Target, a monooxygenase from Acetobacteraceae: MADGPVVIFVDFANHDFSAERTEALKPMAEEIGRAPGFLWKIWTEDRQAGRAGGVYLFSSRALAETYVEAHRLRLAKRGVHEMVAEYRSINATLSAINHAPVGQLPSGQ

Starting nanobody, numbered sequentially along its chain: QVQLVESGGGLVQPGRSLRLSCAASGYDIDLGATAWYRQAPGKQRELVASINIFDTTDYADSVKGRFTISRDNGKNTVYLQMNSLKPEDTAVYYCNVIYTDYWGQGTQVTVSS

Structure prediction before any mutation:
């Protein structure tokens, strides 16, 4: 199986960057951390463009796709119908040279 | 100020149904997972049902097929539909936002013939 770790870039519209919003999102951050295949997430913001999202590492493409579909459906229920999601494989050799936070990869790269 | 308020408990005969509600204020229920717990006198609190941010549900074996958890984001409320109630379902039922200390005060369910 050629389904090794994957990086996801997620991006969607967001207009609330308040500290109150960050506090309200903490339970969601805990839930995301329990998703099958989840390894880590950097939560990202672009206040000027009104965008939020994240960069994630997942243990496999299949688990990442399951997560992205569930997240897309959740955002759609909240009226956010445009969610960008992109997937990238990892060059483990080069990433290790720069000490990227990808840890020991459990399967082939 | 986060508040969770349970309602819908009561005294019912075995075999009957109740629907519990957990209404949230100061917190948007689709930002986290919600669970129903129950505690009978002298017993440990036990997980009954949960629904996560992706609408995935899970149930204790003792209630599978009889209880259904659901969420209505428009009403900011989580429900527990309890069918075919048995005396062993008698307990105080609490709702909780998982991974938080947000708890309701509980609602009593008593199943007695």

Every structure and binding outcome here comes from computational prediction rather than measurement.

## Step 1: F54S

Q: Does F54S leave the target bound more firmly than the starting design does?

A: No, far less firmly, the prediction says. The binder's F54, in CDR2, rests against Y67, A70 and H71 on a target helix. With serine, the binder has no reliable modelled position, plausibly because such a small, polar side chain cannot cover that patch. The starting design remains the running best.

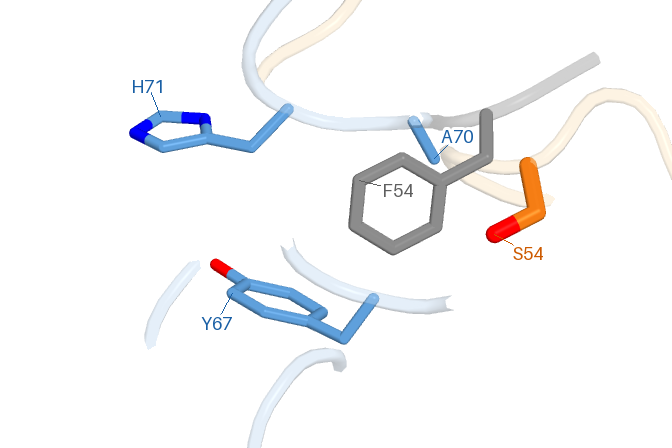
F54S beside target Y67, A70 and H71, with the old side chain in gray, the new one in orange and target residues in blue. These views use one predicted model apiece and draw its polar contacts as dashes; the text counts only contacts that most of the models share.

## Step 2: D30T

Q: Would D30T make this binder worse at binding the target, or better?

A: Much worse, as modelled. The binder's D30, in CDR1, forms salt bridges with target R74 and R78, plus a backbone hydrogen bond to R74. The threonine variant cannot be placed with confidence, which suggests that the paired arginines need a negative partner. D30 stays.

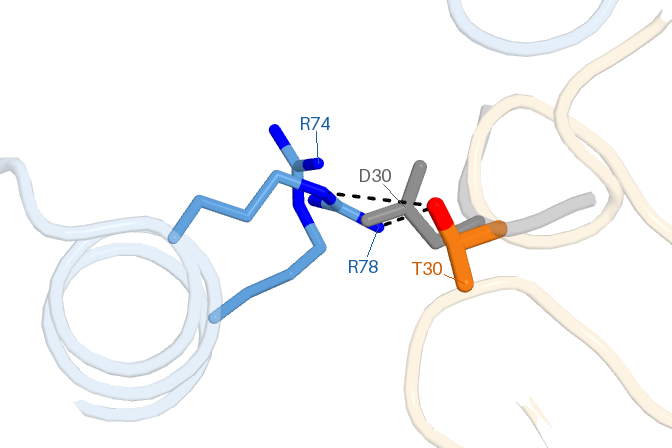
D30T beside target R74 and R78.

## Step 3: F54L

Q: How does the F54L variant compare with the running best in predicted affinity?

A: It falls far short. Leucine replaces the ring that lies against target Y67, A70 and H71, and no dependable complex emerges. Since leucine is still nonpolar, hydrophobicity alone seems insufficient here, and a broad aromatic face may be what counts. The mutation is dropped.

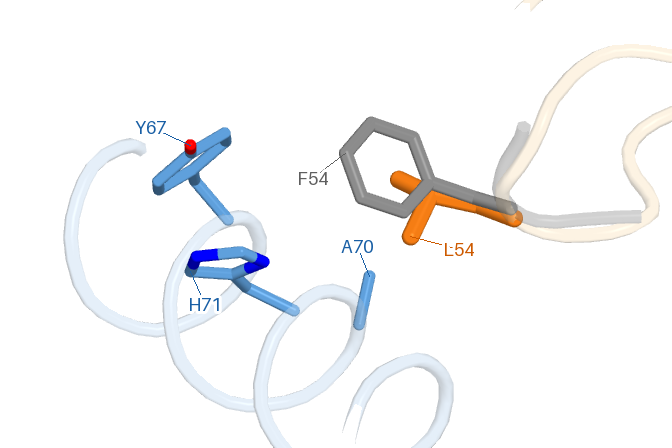
F54L laid onto the earlier design's pose, with target Y67, A70 and H71.

## Step 4: F54W+T57L+I98N+Y99R

Q: What does F54W+T57L+I98N+Y99R do to binding?

A: It enhances predicted binding. In CDR2, the larger W54 ring keeps target Y67 and A70 and reaches I32 and R74, though it no longer lies against H71. Binder position 57 makes no lasting contact before or after.

In CDR3, where I98 has no steady partner, N98 touches target P27 and hydrogen bonds to E30. The old Y99 lies against target E30, E31 and R34, with a hydrogen bond to R34. The new R99 forms a salt bridge with target E31 and sits against R34 despite their like charges. Elsewhere, binder I53 gains a backbone hydrogen bond to target R74, and binder T100 leaves P27.

The wider ring and the new charge pair may both help, but no single mutation can take the credit. All four enter the running best.

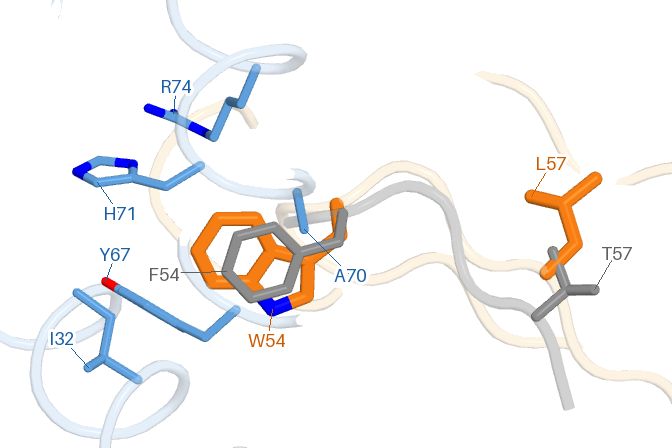
F54W and T57L, with target I32, Y67, A70, H71 and R74.

## Step 5: A33H

Q: With A33H, is the target held more firmly than by the running best?

A: Yes, it is predicted to be held more firmly. At this CDR1 position, alanine and histidine both touch target E31, so no new partner explains the gain. The larger, polar histidine may simply fit the glutamate more closely. A33H is carried forward.

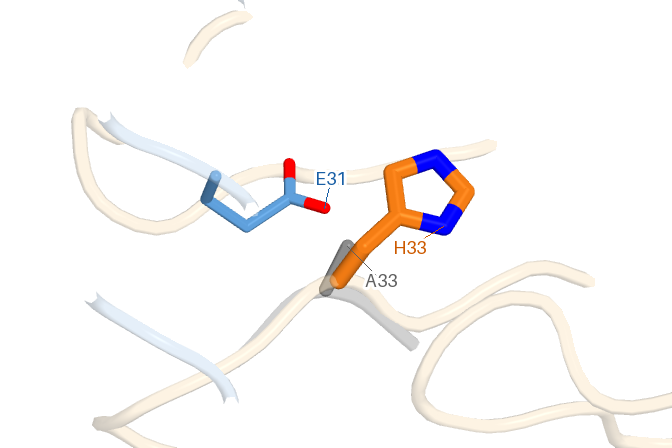
A33H next to target E31.

## Step 6: L31F

Q: Would the binder fare worse or better with L31F?

A: Far worse in predicted binding. The binder's L31, in CDR1, nestles against target A24 and L25, and its backbone hydrogen bonds to that of target M28. Phenylalanine gives up these interactions and leans on M28 and R78 instead. Losing the original seat on the helix is a likely cost, and L31 stays.

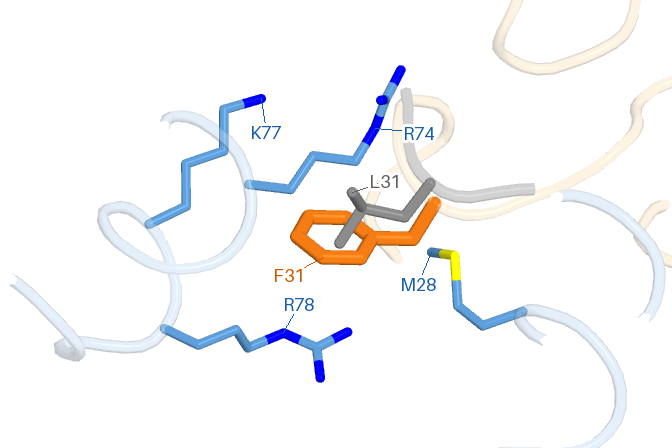
L31F, with the old binder laid onto the new pose, near target M28, R74, K77 and R78.

## Step 7: L31Y

Q: In affinity for the target, how does L31Y compare with the running best?

A: The two are predicted to match closely. Like leucine, tyrosine contacts target A24 and L25 and makes the backbone bond to M28. It also adds a hydrogen bond to target R21, with no evident benefit. A ring can therefore fit here, and keeping the original contacts may be what separates tyrosine from phenylalanine. The running best retains L31.

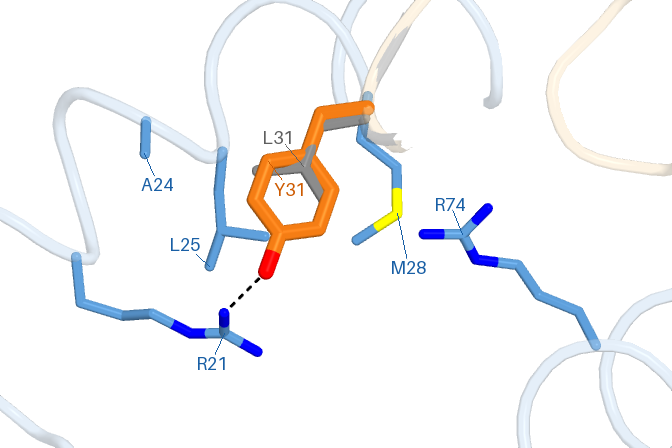
L31Y among target R21, A24, L25, M28 and R74.

## Step 8: H33T+N52T+N98K+R99Y

Q: What effect does H33T+N52T+N98K+R99Y have on binding?

A: It greatly impairs computed binding. T33 hydrogen bonds to target E31 where histidine rests against it, and T52, in CDR2, loses asparagine's faint contact with that glutamate. K98 gives up target P27 and only grazes E31. Y99 regains its earlier contacts with target E30, E31 and R34, at the cost of arginine's salt bridge.

Binder W54 also loses its contact with target E31 and its hydrogen bond to target H71, both present in the running best. In return, binder D28 pairs with target R78, binder T100 touches P27 again, and framework R71 no longer sits near the like charge of R78. The losses at binder positions 54 and 99 may outweigh these gains, but the four mutations cannot be judged separately. None is kept.

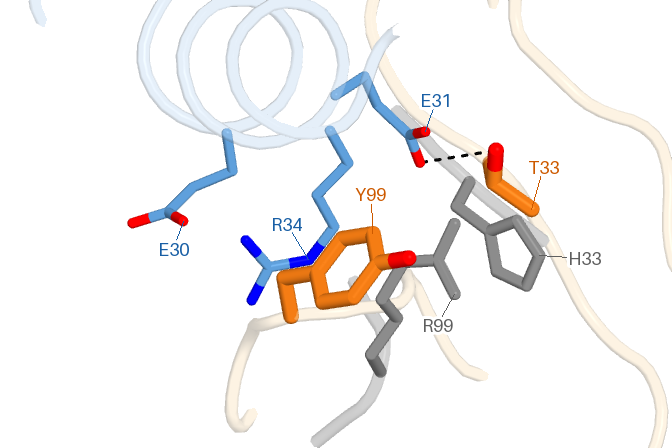
R99Y and H33T, with target E30, E31 and R34.

## Step 9: Y27I

Q: Does Y27I give a firmer hold on the target than the running best has?

A: Yes, the modelled hold is firmer. The binder's Y27, in CDR1, touches target P27, whereas isoleucine has no persistent contact with the target. The contacts do not explain this gain. Y27I joins the running best.

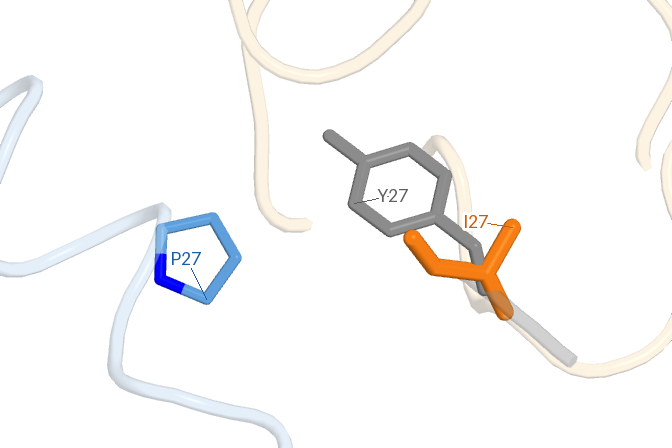
Y27I shown with target P27.

## Step 10: D30N+L31E+I53N+R99F

Q: Would D30N+L31E+I53N+R99F make binding worse or better?

A: Much worse, by prediction. The variant has no trustworthy pose, so only the old contacts are known. D30N removes the charge that pairs with target R74 and R78, and R99F removes the one that pairs with target E31. L31E puts a charge where leucine meets target A24 and L25, while I53N makes polar a CDR2 side chain that rests on target E31. Any of these could contribute, and the set is discarded.

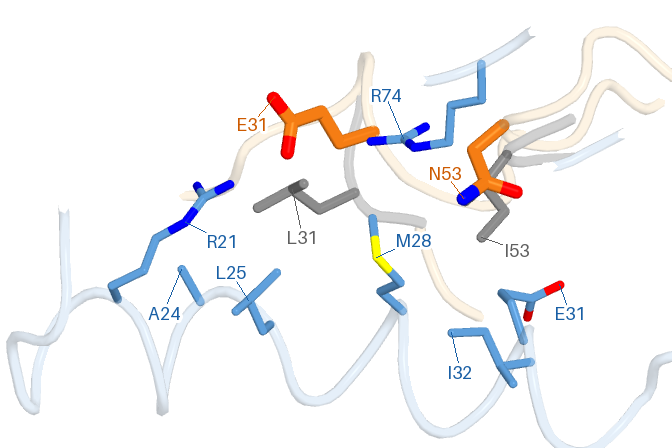
L31E and I53N laid onto the earlier design's pose, with target R21, A24, L25, M28, E31, I32 and R74.

## Step 11: I53F

Q: Where does the I53F variant stand against the running best in expected affinity?

A: It falls far below it. Phenylalanine keeps isoleucine's backbone hydrogen bond to target R74, but leaves target E31 to lie against M28, H71, R74 and R78. Binder L31 also gains contact with R78, and binder D55 a salt bridge with R74. The added contacts do not account for the decline, though the bulkier ring might fit with some strain. I53 stays.

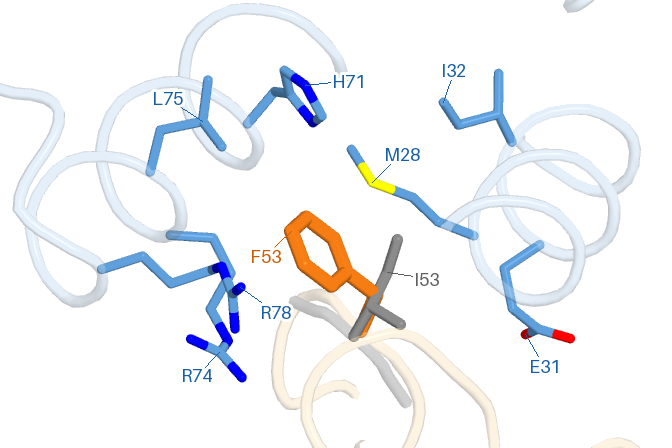
I53F among target M28, E31, I32, H71, R74, L75 and R78.

## Step 12: R99L

Q: How does R99L affect binding?

A: It sharply weakens predicted binding. Leucine merely brushes target P27, giving up arginine's salt bridge with target E31 and its contact with R34. Binder N52 settles against E31, while binder W54 loses its hydrogen bond to target H71. This single mutation suggests that arginine's interactions are worth more than any repulsion from R34. R99 is retained.

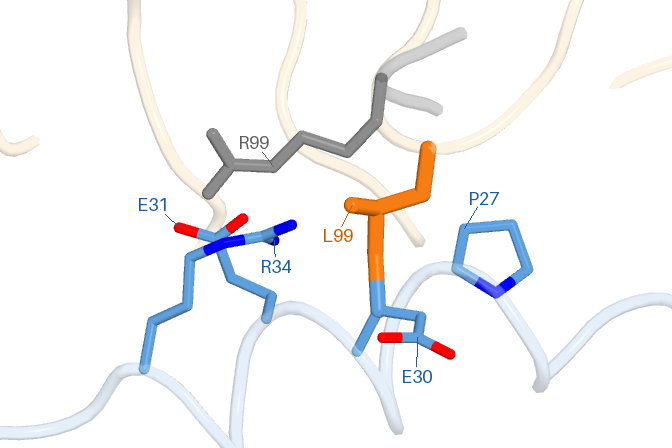
R99L, with the old binder laid onto the new pose, near target P27, E30, E31 and R34.

## Step 13: L31E

Q: Does L31E alone leave the target bound more firmly than the running best does?

A: No, the computed binding is far weaker. Leucine contacts target A24, L25 and the M28 backbone, but with glutamate no convincing arrangement is found. Burying a charge against this nonpolar patch is probably costly. The running best is unchanged.

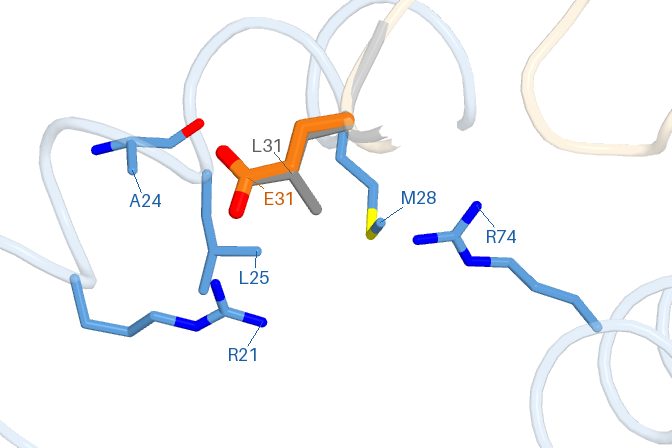
L31E laid onto the earlier design's pose, with target R21, A24, L25, M28 and R74.

## Step 14: D30Y

Q: Would D30Y make for a worse binder or a better one?

A: A far worse one, as predicted. Tyrosine keeps the backbone hydrogen bond to target R74 and lies against R74 and R78, but both of aspartate's salt bridges disappear. Binder W54 also loses its interactions with target E31 and H71, while binder R71 is no longer close to R78. Together with D30T, this points to negative charge as the key property at binder position 30. D30 stays.

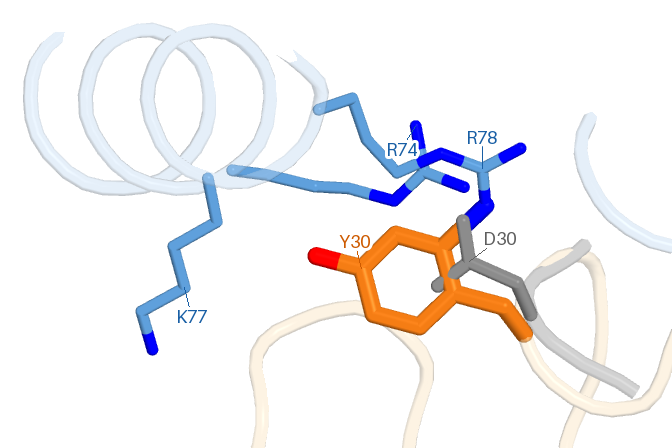
D30Y beside target R74, K77 and R78.

## Step 15: G32W

Q: How does the modelled affinity of G32W measure up to that of the running best?

A: It falls short by a wide margin. The binder's G32, in CDR1, only skims target P27 and E31. Tryptophan still just grazes P27, and the binder shifts on the target. Binder D30 trades its salt bridges with R74 and R78 for one with K77, binder L31 loses A24 and meets R74, and binder W54 gains a hydrogen bond to the backbone of target E31. There seems to be no room for so large a side chain in the original pose, and glycine is kept.

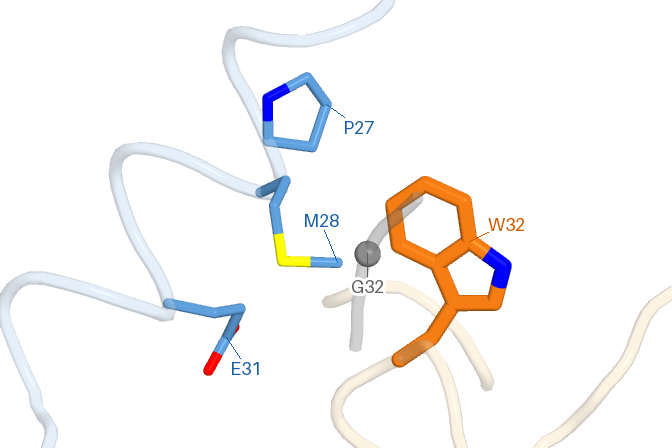
G32W with target P27, M28 and E31.

## Step 16: L31S

Q: What does L31S do to the binder's hold on the target?

A: It is predicted to loosen it greatly. Serine preserves the backbone hydrogen bond with target M28 but loses leucine's contacts with A24 and L25. The backbone bond apparently cannot suffice without a side chain covering that patch. L31 stays.

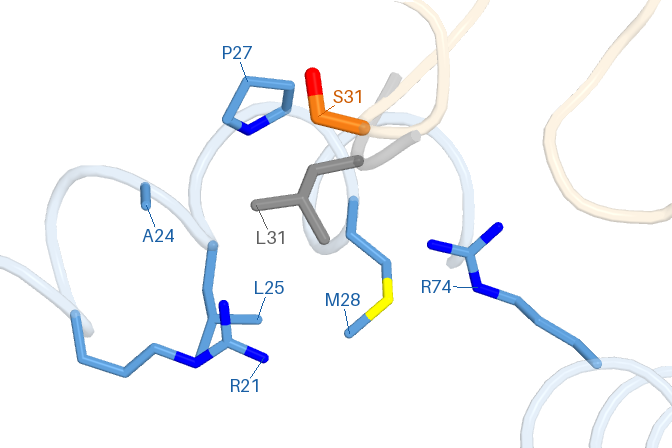
L31S among target R21, A24, L25, P27, M28 and R74.

## What the target wants

The best design overall carries Y27I+A33H+F54W+T57L+I98N+Y99R. It is predicted to bind far better than the starting nanobody, and its interface is modelled with confidence.

Final sequence: QVQLVESGGGLVQPGRSLRLSCAASGIDIDLGHTAWYRQAPGKQRELVASINIWDTLDYADSVKGRFTISRDNGKNTVYLQMNSLKPEDTAVYYCNVNRTDYWGQGTQVTVSS

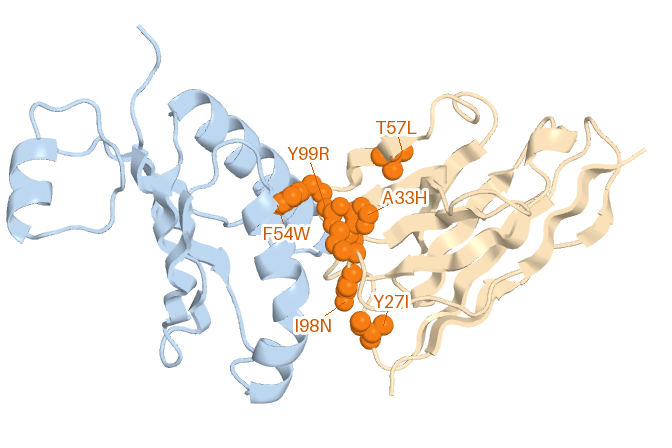
The whole final complex, with the target in pale blue, the binder in pale orange and side chains that differ from the start as orange spheres.

The predictions favor a binder that complements the charges on the target's helices. That means aspartate at binder position 30, facing target R74 and R78, and arginine at 99, facing target E31. Binder D55 adds a salt bridge with target K77, though its importance is untested.

They also favor well-fitted packing. Binder position 31 does best with leucine or tyrosine, which cover target A24 and L25 while keeping the backbone bond to M28. Position 54 suits a large aromatic ring against target Y67 and A70. Beside target E31, histidine is preferred to alanine at binder position 33, and isoleucine to phenylalanine at 53. Isoleucine at 27 helps without a steady contact, while the individual worth of L57 and N98 is unknown.

The changes to avoid, according to these predictions, are removing the charge at binder position 30 or 99, replacing the ring at 54 with serine or leucine, putting serine, glutamate or phenylalanine at 31, and adding a bulky ring at 32 or 53.